# Designing a minibinder for Methylopila inhibitor of vertebrate lysozyme

Target sequence: MAKHLWLAAALVCACASLARAEDGGRYLPDIVAGGPQAGALKTMMAGSPPSLAWIAKLEGPSGPSRMVEVSGQRREVAFICKLNRCTDNQFRVLFSADGSFAVGLLIGPGGPQFFGSPTMAERNALIATNQP

Starting binder: SLSPDLQGKVLNVNYAAKKFTRAAVAYKGDDEELAKKIRRLYKLFMDVYKDLMELVKKEGAENNPRIQRHLKIFDKLAKLIKEFVETLD

Folding the sequences together gives this model.
């Protein structure tokens, strides 16, 4: 009996329902699994301290992304947090329209810190795109 | 809508469920190391789900429609996760 295979398929279906409960948007692990955003994230985080390795490793909760307008382009903002630390250890990432590069904002214990040299418009979008 | 603390707990359960499911999909049988990982992810899921349920009670949010939408899905996930772990031994 291949019961574990059927249960794995049922788990996939049940997890798909999580997006409907959150009213759309993509979770950061799903974004990076299917596109150039994996490379964009890795490049943006290159050279960051080991204490920030959890971001590129996707080690923590994520939630639905949002589409925002930045300088006339629709761009995707996603986030990831440390487990239990979404209010004081949250990372927001804004992808380029084609997903080829990223800029970011860490809301952490030492205050806000930007990554990837965002423009002022990109900084404003990262700040304004409120997450949990 | 949900308080920030409740929303954070919801995201913890989402994370644990997705992480368990990814490991479950990868499991092809007779993989002792992956089975150990799956059991650890089961414990993580049950811990964060319990924390969410305790906070729901503490905030008196049992009948909040938004929390009920999540709890229905999480209860289904909890049942499937438990059944999956039972197939490991």
């Amino acid at each position: 009996m291949a019961k574990h295979l059927w249960l794995a398929a049922a788990l996939v279906c049940a997890c798909a329902s999580l997006a409907r409960a959150e009213d759309g948007g993509r979770y950061l692990p799903d974004i990076v699994a299917g596109g150039p955003q994996a490379g964009a994230l890795k490049t943006m985080m290159a050279g960051s301290p080991p204490s920030l390795a959890w971001i590129a490793k996707l080690e923590g909760p994520s939630g639905p992304s949002r589409m925002v307008e930045v300088s006339g382009q629709r761009r995707e903002v996603a986030f990831i947090c440390k487990l239990n630390r979404c209010t004081d250890n949250q990372f927001r990432v804004l992808f380029s329209a084609d997903g080829s590069f990223a800029v970011g904002l860490l809301i952490g214990p030492g205050g806000p810190q930007f990554f990837g040299s965002p423009t002022m418009a990109e900084r404003n979008a990262l700040i304004a795109t409120n997450q949990p | 809508s949900l308080s920030p603390d409740l929303q954070g707990k919801v995201l913890n359960v989402n994370y644990a469920a997705k992480k368990f499911t990814r490991a479950a999909v990868a499991y092809k049988g007779d993989d002792e190391e992956l089975a150990k990982k799956i059991r650890r992810l089961y414990k993580l899921f049950m811990d964060v789900y319990k924390d969410l349920m305790e906070l729901v009670k503490k905030e008196g949010a049992e009948n909040n429609p938004r929390i009920q939408r999540h709890l229905k899905i999480f209860d289904k996930l909890a049942k499937l996760i438990k059944e999956f772990v039972e197939t490991l031994d």

All structures and effects on binding described here are computational predictions, not measurements.

## 1. Tyr15Arg + Glu83Leu

Does Tyr15Arg + Glu83Leu hold the target more firmly than the baseline, our best binder so far? No, it is predicted to hold far less firmly.

In binder helix 1, Tyr15 lies against target Glu59, Gly60 and Pro61, whereas arginine finds no lasting partner. In helix 3, the new leucine touches target Leu7 as glutamate did. Binder Leu11 and Asn12 also lose packing, so removing the ring may unsettle this region.

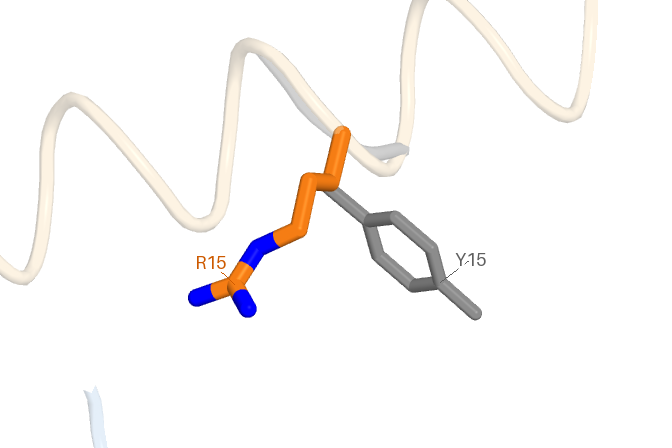
Tyr15Arg, with the old binder overlaid on the new pose: old side chains are gray, new ones orange and target residues blue, though none is close enough to appear here. These views use one predicted model apiece and draw its polar contacts as dashes; the text follows the consensus of the predictions, so the two can differ.

## 2. Asn12Tyr + Arg69Lys + Phe84Asn

Is Asn12Tyr + Arg69Lys + Phe84Asn an upgrade or a downgrade? A large predicted downgrade.

Binder Tyr12 touches target Leu83 and Asn84 but lacks asparagine's hydrogen bond to the latter. Binder Asn84 trades aromatic packing on target His4 and Leu7 for a hydrogen bond to His4 and contact with Leu11. Lys69 keeps target Ala21 and bonds to the target's Arg20 backbone. The new bonds apparently cannot repay the losses.

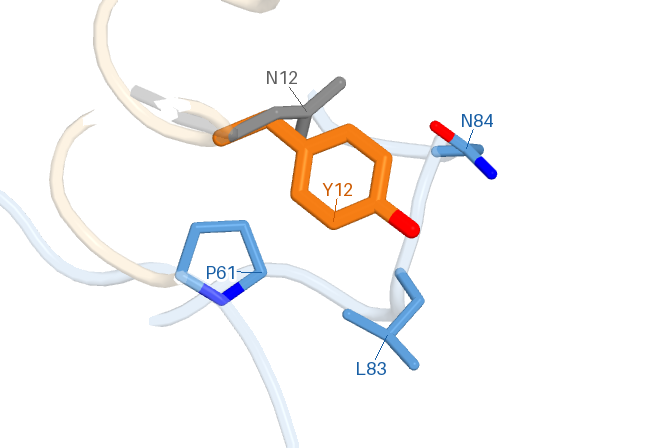
Asn12Tyr beside target Pro61, Leu83 and Asn84.

## 3. Phe20Leu + Leu80Val

Does Phe20Leu + Leu80Val damage binding? It does; predicted binding suffers.

Phe20 in helix 1 and Leu80 in helix 3 both cover target Leu11. The smaller Leu20 hardly reaches it, while Val80 keeps it and exchanges target Ala10 for Leu7. Shrinking both probably loosens this hydrophobic patch.

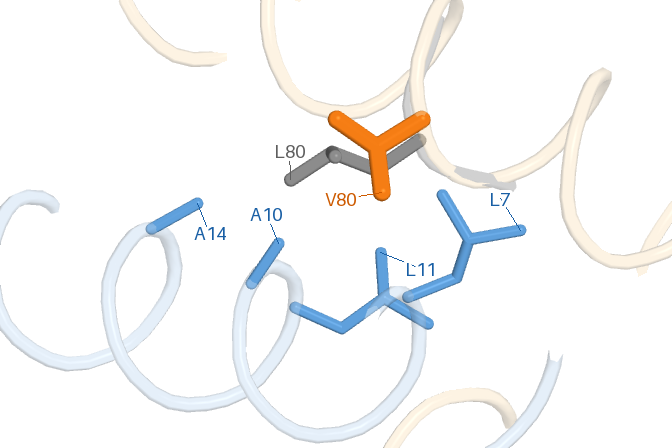
Leu80Val with target Leu7, Ala10, Leu11 and Ala14.

## 4. Leu80Lys + Phe84Leu

Does Leu80Lys + Phe84Leu make the binder stick better? No, modelled binding gets worse.

Lys80 still meets target Ala10 and Leu11, and Leu84 keeps target His4 and Leu7 while adding Ala8. The contacts do not explain the decline, though a charge beside a nonpolar surface or the missing ring could.

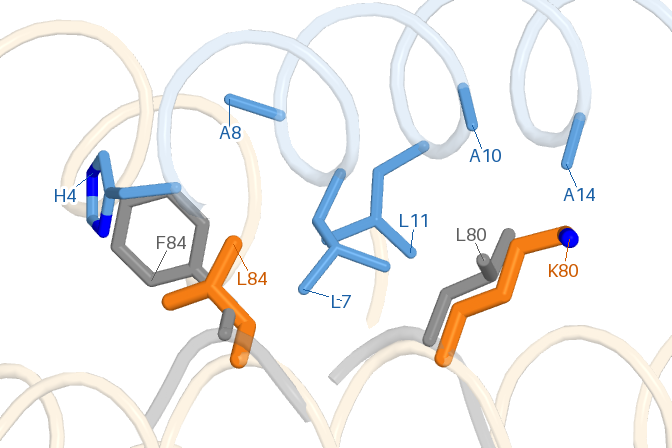
Leu80Lys and Phe84Leu near target His4, Leu7, Ala10 and Leu11.

## 5. Leu11Arg + Met53Leu

Is there any binding benefit from Leu11Arg + Met53Leu? Yes, a predicted benefit.

Binder Leu11 packs against target Phe79 and Pro132. Arginine keeps Phe79, reaches target Ser62 and Gly63, and hydrogen-bonds to the Pro132 backbone. Its long stalk and polar tip seem suited to this mixed surface. Position 53, in helix 2, has no stable target contact either way, but could contribute indirectly. Both replacements enter the baseline.

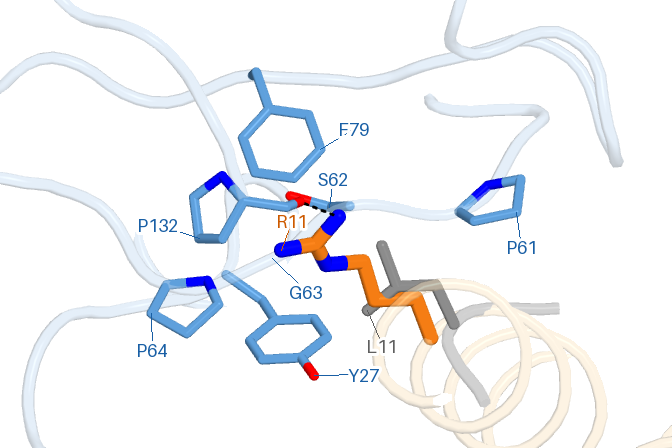
Leu11Arg among target Ser62, Gly63, Phe79 and Pro132.

## 6. His70Tyr + Ile81Met + Thr87Ile

Does His70Tyr + Ile81Met + Thr87Ile leave the target more firmly bound? Yes, more firmly in the prediction.

All three sit in helix 3. Histidine touches target Ala21 and Glu22; tyrosine packs against Leu18 and Glu22, hydrogen-bonding to the latter. The more hydrophobic Ile87 adds target Leu7 to threonine's Lys3 and His4. Met81, like isoleucine, only grazes target Leu11.

Elsewhere, binder Arg11 gains a salt bridge to target Glu22, and Asn12 a bond to the target's Asn84 backbone. The credit cannot be divided, and all three replacements carry forward.

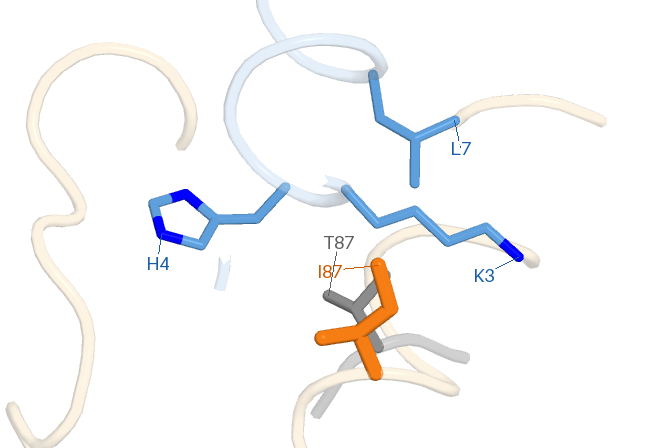
Thr87Ile beside target Lys3, His4 and Leu7.

## 7. Asn12Trp + Leu44Phe

For binding, is Asn12Trp + Leu44Phe a step up or down? A long step down, as computed.

Binder Asn12 and Leu44, the latter in helix 2, both touch target Leu83, and Asn12 bonds to target Asn84. The mutant has no reliable placement, so its contacts are unknown. Larger rings might crowd this loop, and tryptophan cannot copy the amide's bonding.

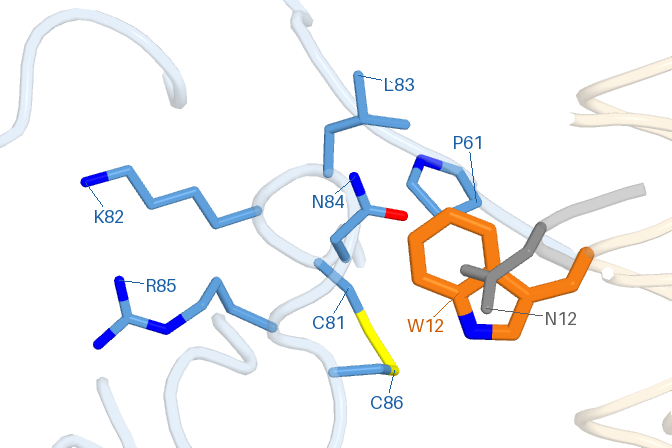
Asn12Trp near target Leu83, Asn84 and Cys86.

## 8. Tyr15Val + Ile73Phe + Leu80Val

Does Tyr15Val + Ile73Phe + Leu80Val harm binding? It does; predicted binding suffers badly.

In the baseline, Tyr15 covers target Gly60 and Pro61, Ile73 meets Ser17 and Leu18, and Leu80 meets Ala10 and Leu11. With all three reshaped, the binder cannot be positioned with confidence, and no single cause can be assigned.

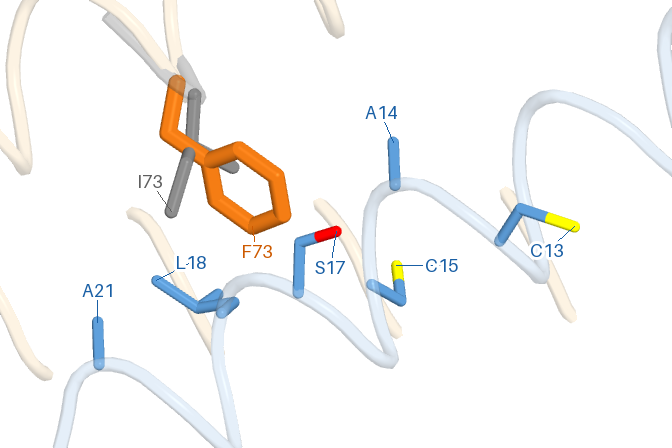
Ile73Phe, overlaid on the earlier design's pose, near target Ala14, Ser17, Leu18 and Ala21.

## 9. Arg11Leu + Asn14Met

Does Arg11Leu + Asn14Met help the binder stick? No, it is expected to bind far worse.

Restoring leucine keeps target Phe79 but gives up the Glu22 salt bridge and the Pro132 backbone bond. Nearby in helix 1, Met14 exchanges a hydrogen bond to target Tyr27 for packing on Leu18, Glu22 and Tyr27. Nonpolar contact seems a poor substitute for these bonds.

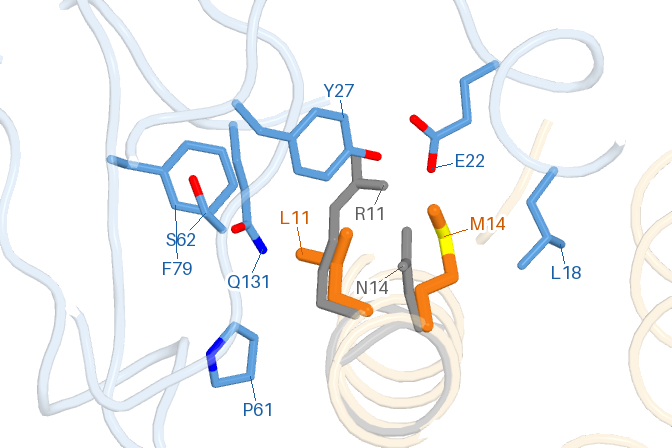
Arg11Leu and Asn14Met with target Leu18, Glu22, Tyr27 and Phe79.

## 10. Gln7Arg + Lys18Arg

Does binding gain anything from Gln7Arg + Lys18Arg? No predicted benefit, and no real harm.

In helix 1, Arg7 bonds to the backbone of target Pro132, where glutamine simply packed. Lys18 only brushes target Tyr27, while Arg18 rests on it and forms a salt bridge with target Asp30. Binder Arg11, however, loses target Cys86. Extra polar contacts need not pay, perhaps because they compete with water. The baseline stands.

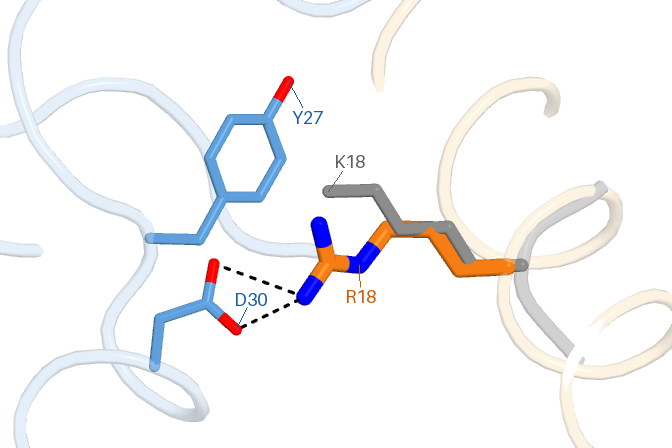
Lys18Arg beside target Tyr27 and Asp30.

## 11. Lys18Ala + Phe74Val + Leu80Ile

Does Lys18Ala + Phe74Val + Leu80Ile grip the target more firmly? No, the modelled grip is far weaker.

Ala18 swaps a faint contact with target Tyr27 for one with Cys15. In helix 3, Val74 scarcely reaches target Leu18, which phenylalanine covered, while Ile80 adds target Leu7 to Ala10 and Leu11. Binder Arg11 also loses its salt bridge. That loss and the missing ring are plausible causes.

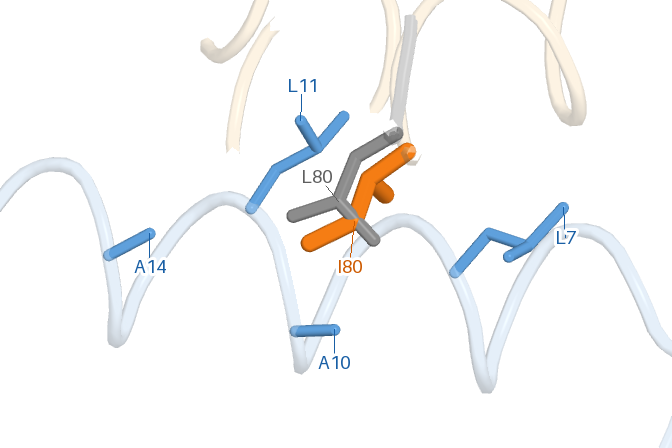
Leu80Ile with target Leu7, Ala10, Leu11 and Ala14.

## 12. Tyr70Arg + Ile73Phe

Is the Tyr70Arg + Ile73Phe mutant an upgrade or a downgrade? A steep predicted downgrade.

Arg70 forms a salt bridge with target Glu22 but gives up tyrosine's packing on Leu18. Phe73 adds target Ala14 to Ser17 and Leu18. Meanwhile binder Arg11 loses its own bridge to Glu22, suggesting that the arginines compete where neutral tyrosine could share the site.

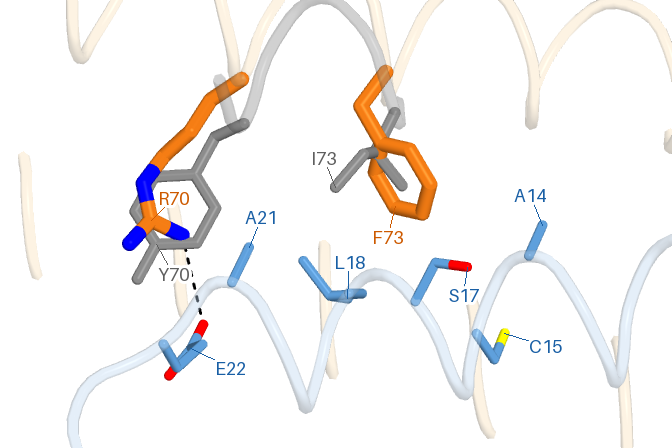
Tyr70Arg and Ile73Phe near target Ala14, Ser17, Leu18 and Glu22.

## 13. Asn14Ser + Ala61Met

Does Asn14Ser + Ala61Met damage binding? It doesn't; predicted binding improves.

Ser14 drops the hydrogen bond to target Tyr27 and only skims Tyr27 and Leu18. Binder position 61, in a loop, makes no lasting target contact before or after. The contacts leave the gain unexplained, although a small residue at 14 might give its neighbours room. Both replacements join the baseline.

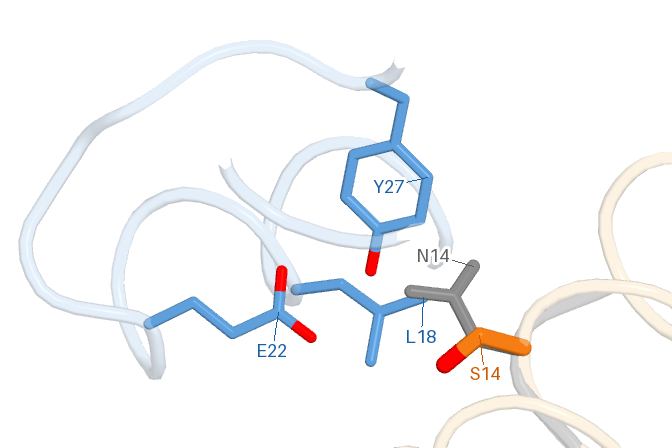
Asn14Ser near target Leu18, Glu22 and Tyr27.

## 14. Pro4Phe + Arg11Ile

Does Pro4Phe + Arg11Ile make the binder stick better? No, computed binding is much worse.

Early in helix 1, Phe4 packs against target Thr87, which proline only grazed. Ile11 keeps target Phe79 and Pro132 and adds Pro61, but cannot pair with target Glu22. Binder Tyr70 loses its bond to Glu22 as well, so the two interactions may support each other.

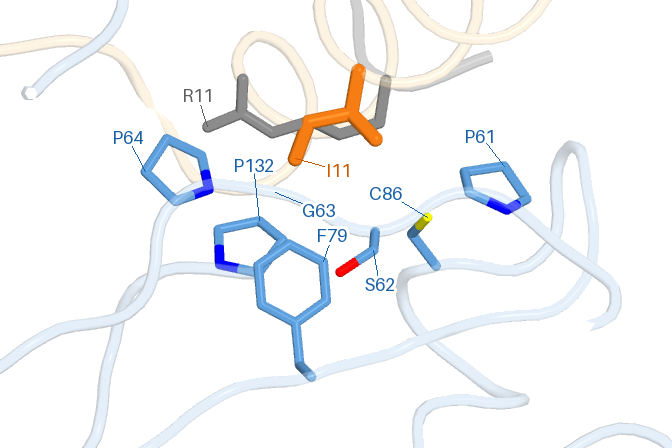
Arg11Ile among target Pro61, Gly63, Phe79 and Pro132.

## 15. Ser14Leu + Arg69Trp + Phe84Tyr

Is there any benefit from Ser14Leu + Arg69Trp + Phe84Tyr? None; it is a major predicted liability.

Leu14 packs against target Leu18, and Tyr84 retains target His4 and Leu7. In helix 3, Arg69 touches target Ala21, whereas tryptophan also spreads over Tyr27, the Pro61–Pro64 loop and Phe79. The binder shifts, and Arg11 loses target Glu22, Gly63 and Phe79. Tryptophan appears to take over arginine's site, to poor effect.

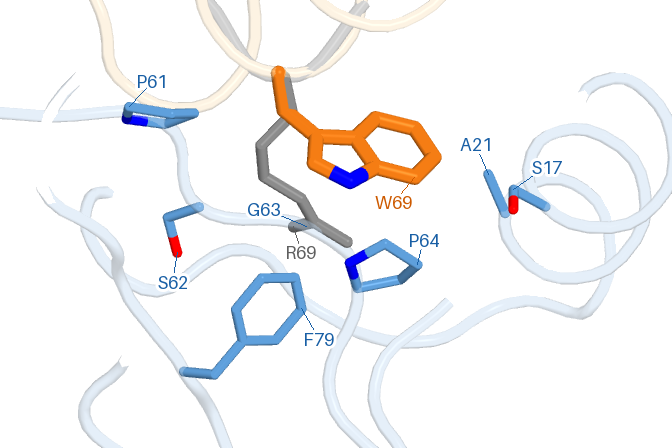
Arg69Trp, with the old binder overlaid on the new pose, near target Ala21, Pro61, Gly63 and Phe79.

## 16. Arg11Trp + Phe84Gln

Does Arg11Trp + Phe84Gln leave the target bound more firmly? No, far less firmly by prediction.

Trp11 keeps target Gly63, Phe79 and Pro132 but has no charge for Glu22. Gln84 touches target Leu7 and hydrogen-bonds to His4 in place of ring packing. Either change could be costly, but bulk seems no substitute for arginine's charge.

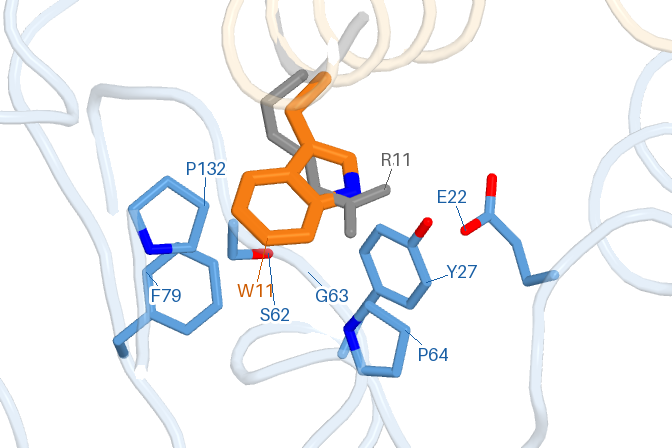
Arg11Trp with target Glu22, Gly63, Phe79 and Pro132.

## 17. Asn12Leu + Glu83Gln + Phe84Val

Is Asn12Leu + Glu83Gln + Phe84Val an upgrade or a downgrade? A severe downgrade in predicted binding.

No dependable binding pose emerges. Leucine is close to asparagine in size but its side chain cannot hydrogen-bond to target Asn84. Binder Glu83 and Phe84, which both rest on target Leu7, lose a charge and a ring respectively. Their separate effects are unknown.

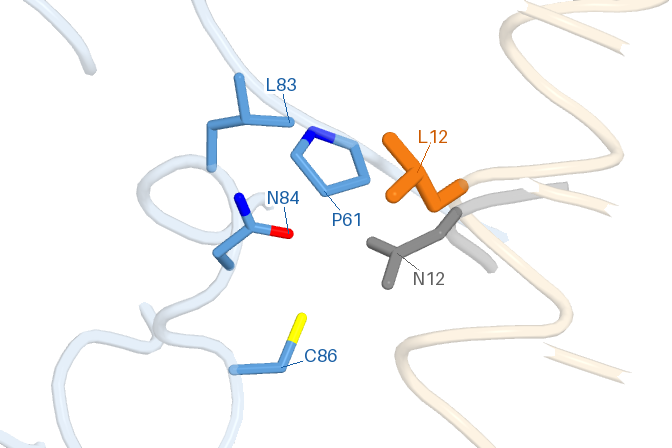
Asn12Leu beside target Pro61, Leu83, Asn84 and Cys86.

## 18. Ile73Leu + Ile87Val

Does Ile73Leu + Ile87Val hurt binding? It doesn't; predicted binding is about the same.

Leu73 preserves isoleucine's contacts with target Ser17 and Leu18. The shorter Val87 keeps target Lys3 but lets go of His4. These similar hydrophobic side chains seem tolerated, and the baseline is unchanged.

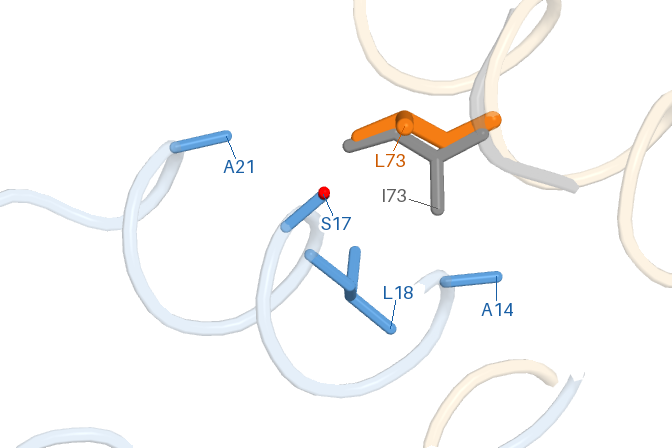
Ile73Leu with target Ala14, Ser17, Leu18 and Ala21.

## 19. Ser14Trp + Ile73Leu

Does Ser14Trp + Ile73Leu improve the binder's hold? No, the predicted hold is far worse.

Trp14 packs against target Cys15, Leu18 and Tyr27, while Leu73 keeps Leu18 but loses Ser17. Binder Arg11 loses its salt bridge, and Asn12 its bond to the target's Asn84 backbone. Since the previous mutant tolerated Leu73, crowding by tryptophan is the likelier cause.

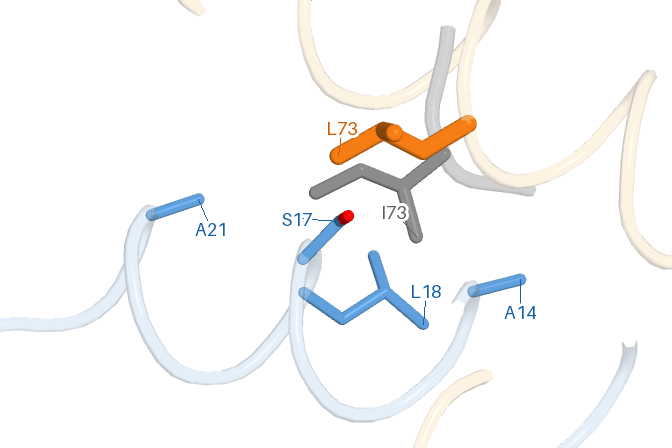
Ile73Leu in this mutant, near target Ala14, Ser17, Leu18 and Ala21.

## What the predictions favor

The best design is mutant 13, carrying Leu11Arg + Asn14Ser + Met53Leu + Ala61Met + His70Tyr + Ile81Met + Thr87Ile. It is predicted to bind far better than the starting binder, with a confidently modelled interface.

Final binder: SLSPDLQGKVRNVSYAAKKFTRAAVAYKGDDEELAKKIRRLYKLFMDVYKDLLELVKKEGMENNPRIQRYLKIFDKLAKLMKEFVEILD

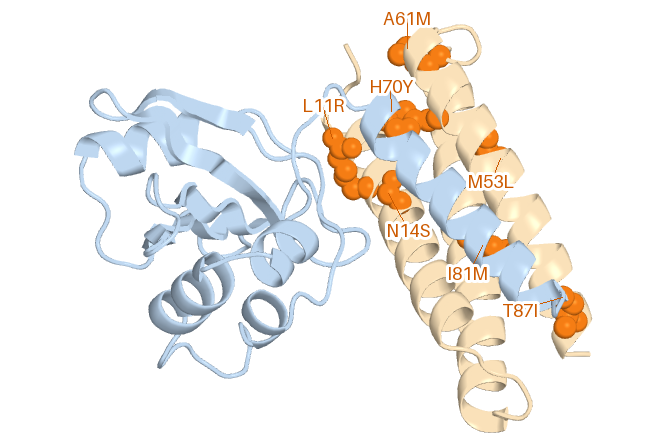
The final complex, with the target pale blue, the binder pale orange and side chains that differ from the start as orange spheres.

Because replacements came in groups, preferences at single positions are inferences. The predictions favor arginine at binder position 11, packing on target Phe79 and pairing with Glu22, alongside a neutral Tyr70 that bonds to the same glutamate. They also favor Asn12 for hydrogen bonds to target Asn84, a ring at 15 over target Gly60 and Pro61, and a small residue at 14.

Along the target's N-terminal helix, they favor well-fitted hydrophobic side chains: binder Phe20 and Leu80 on target Leu11, Phe74 and isoleucine or leucine at 73 on target Leu18, Phe84 on target His4 and Leu7, and isoleucine or valine at 87 by target Lys3.

The changes to avoid, on these predictions, are bulky residues at binder positions 12, 14 and 69, a competing arginine at 70, a charge at 80, and loss of the rings at 15, 20, 74 and 84. Added contacts are not favored when they cost Arg11 its salt bridge to target Glu22.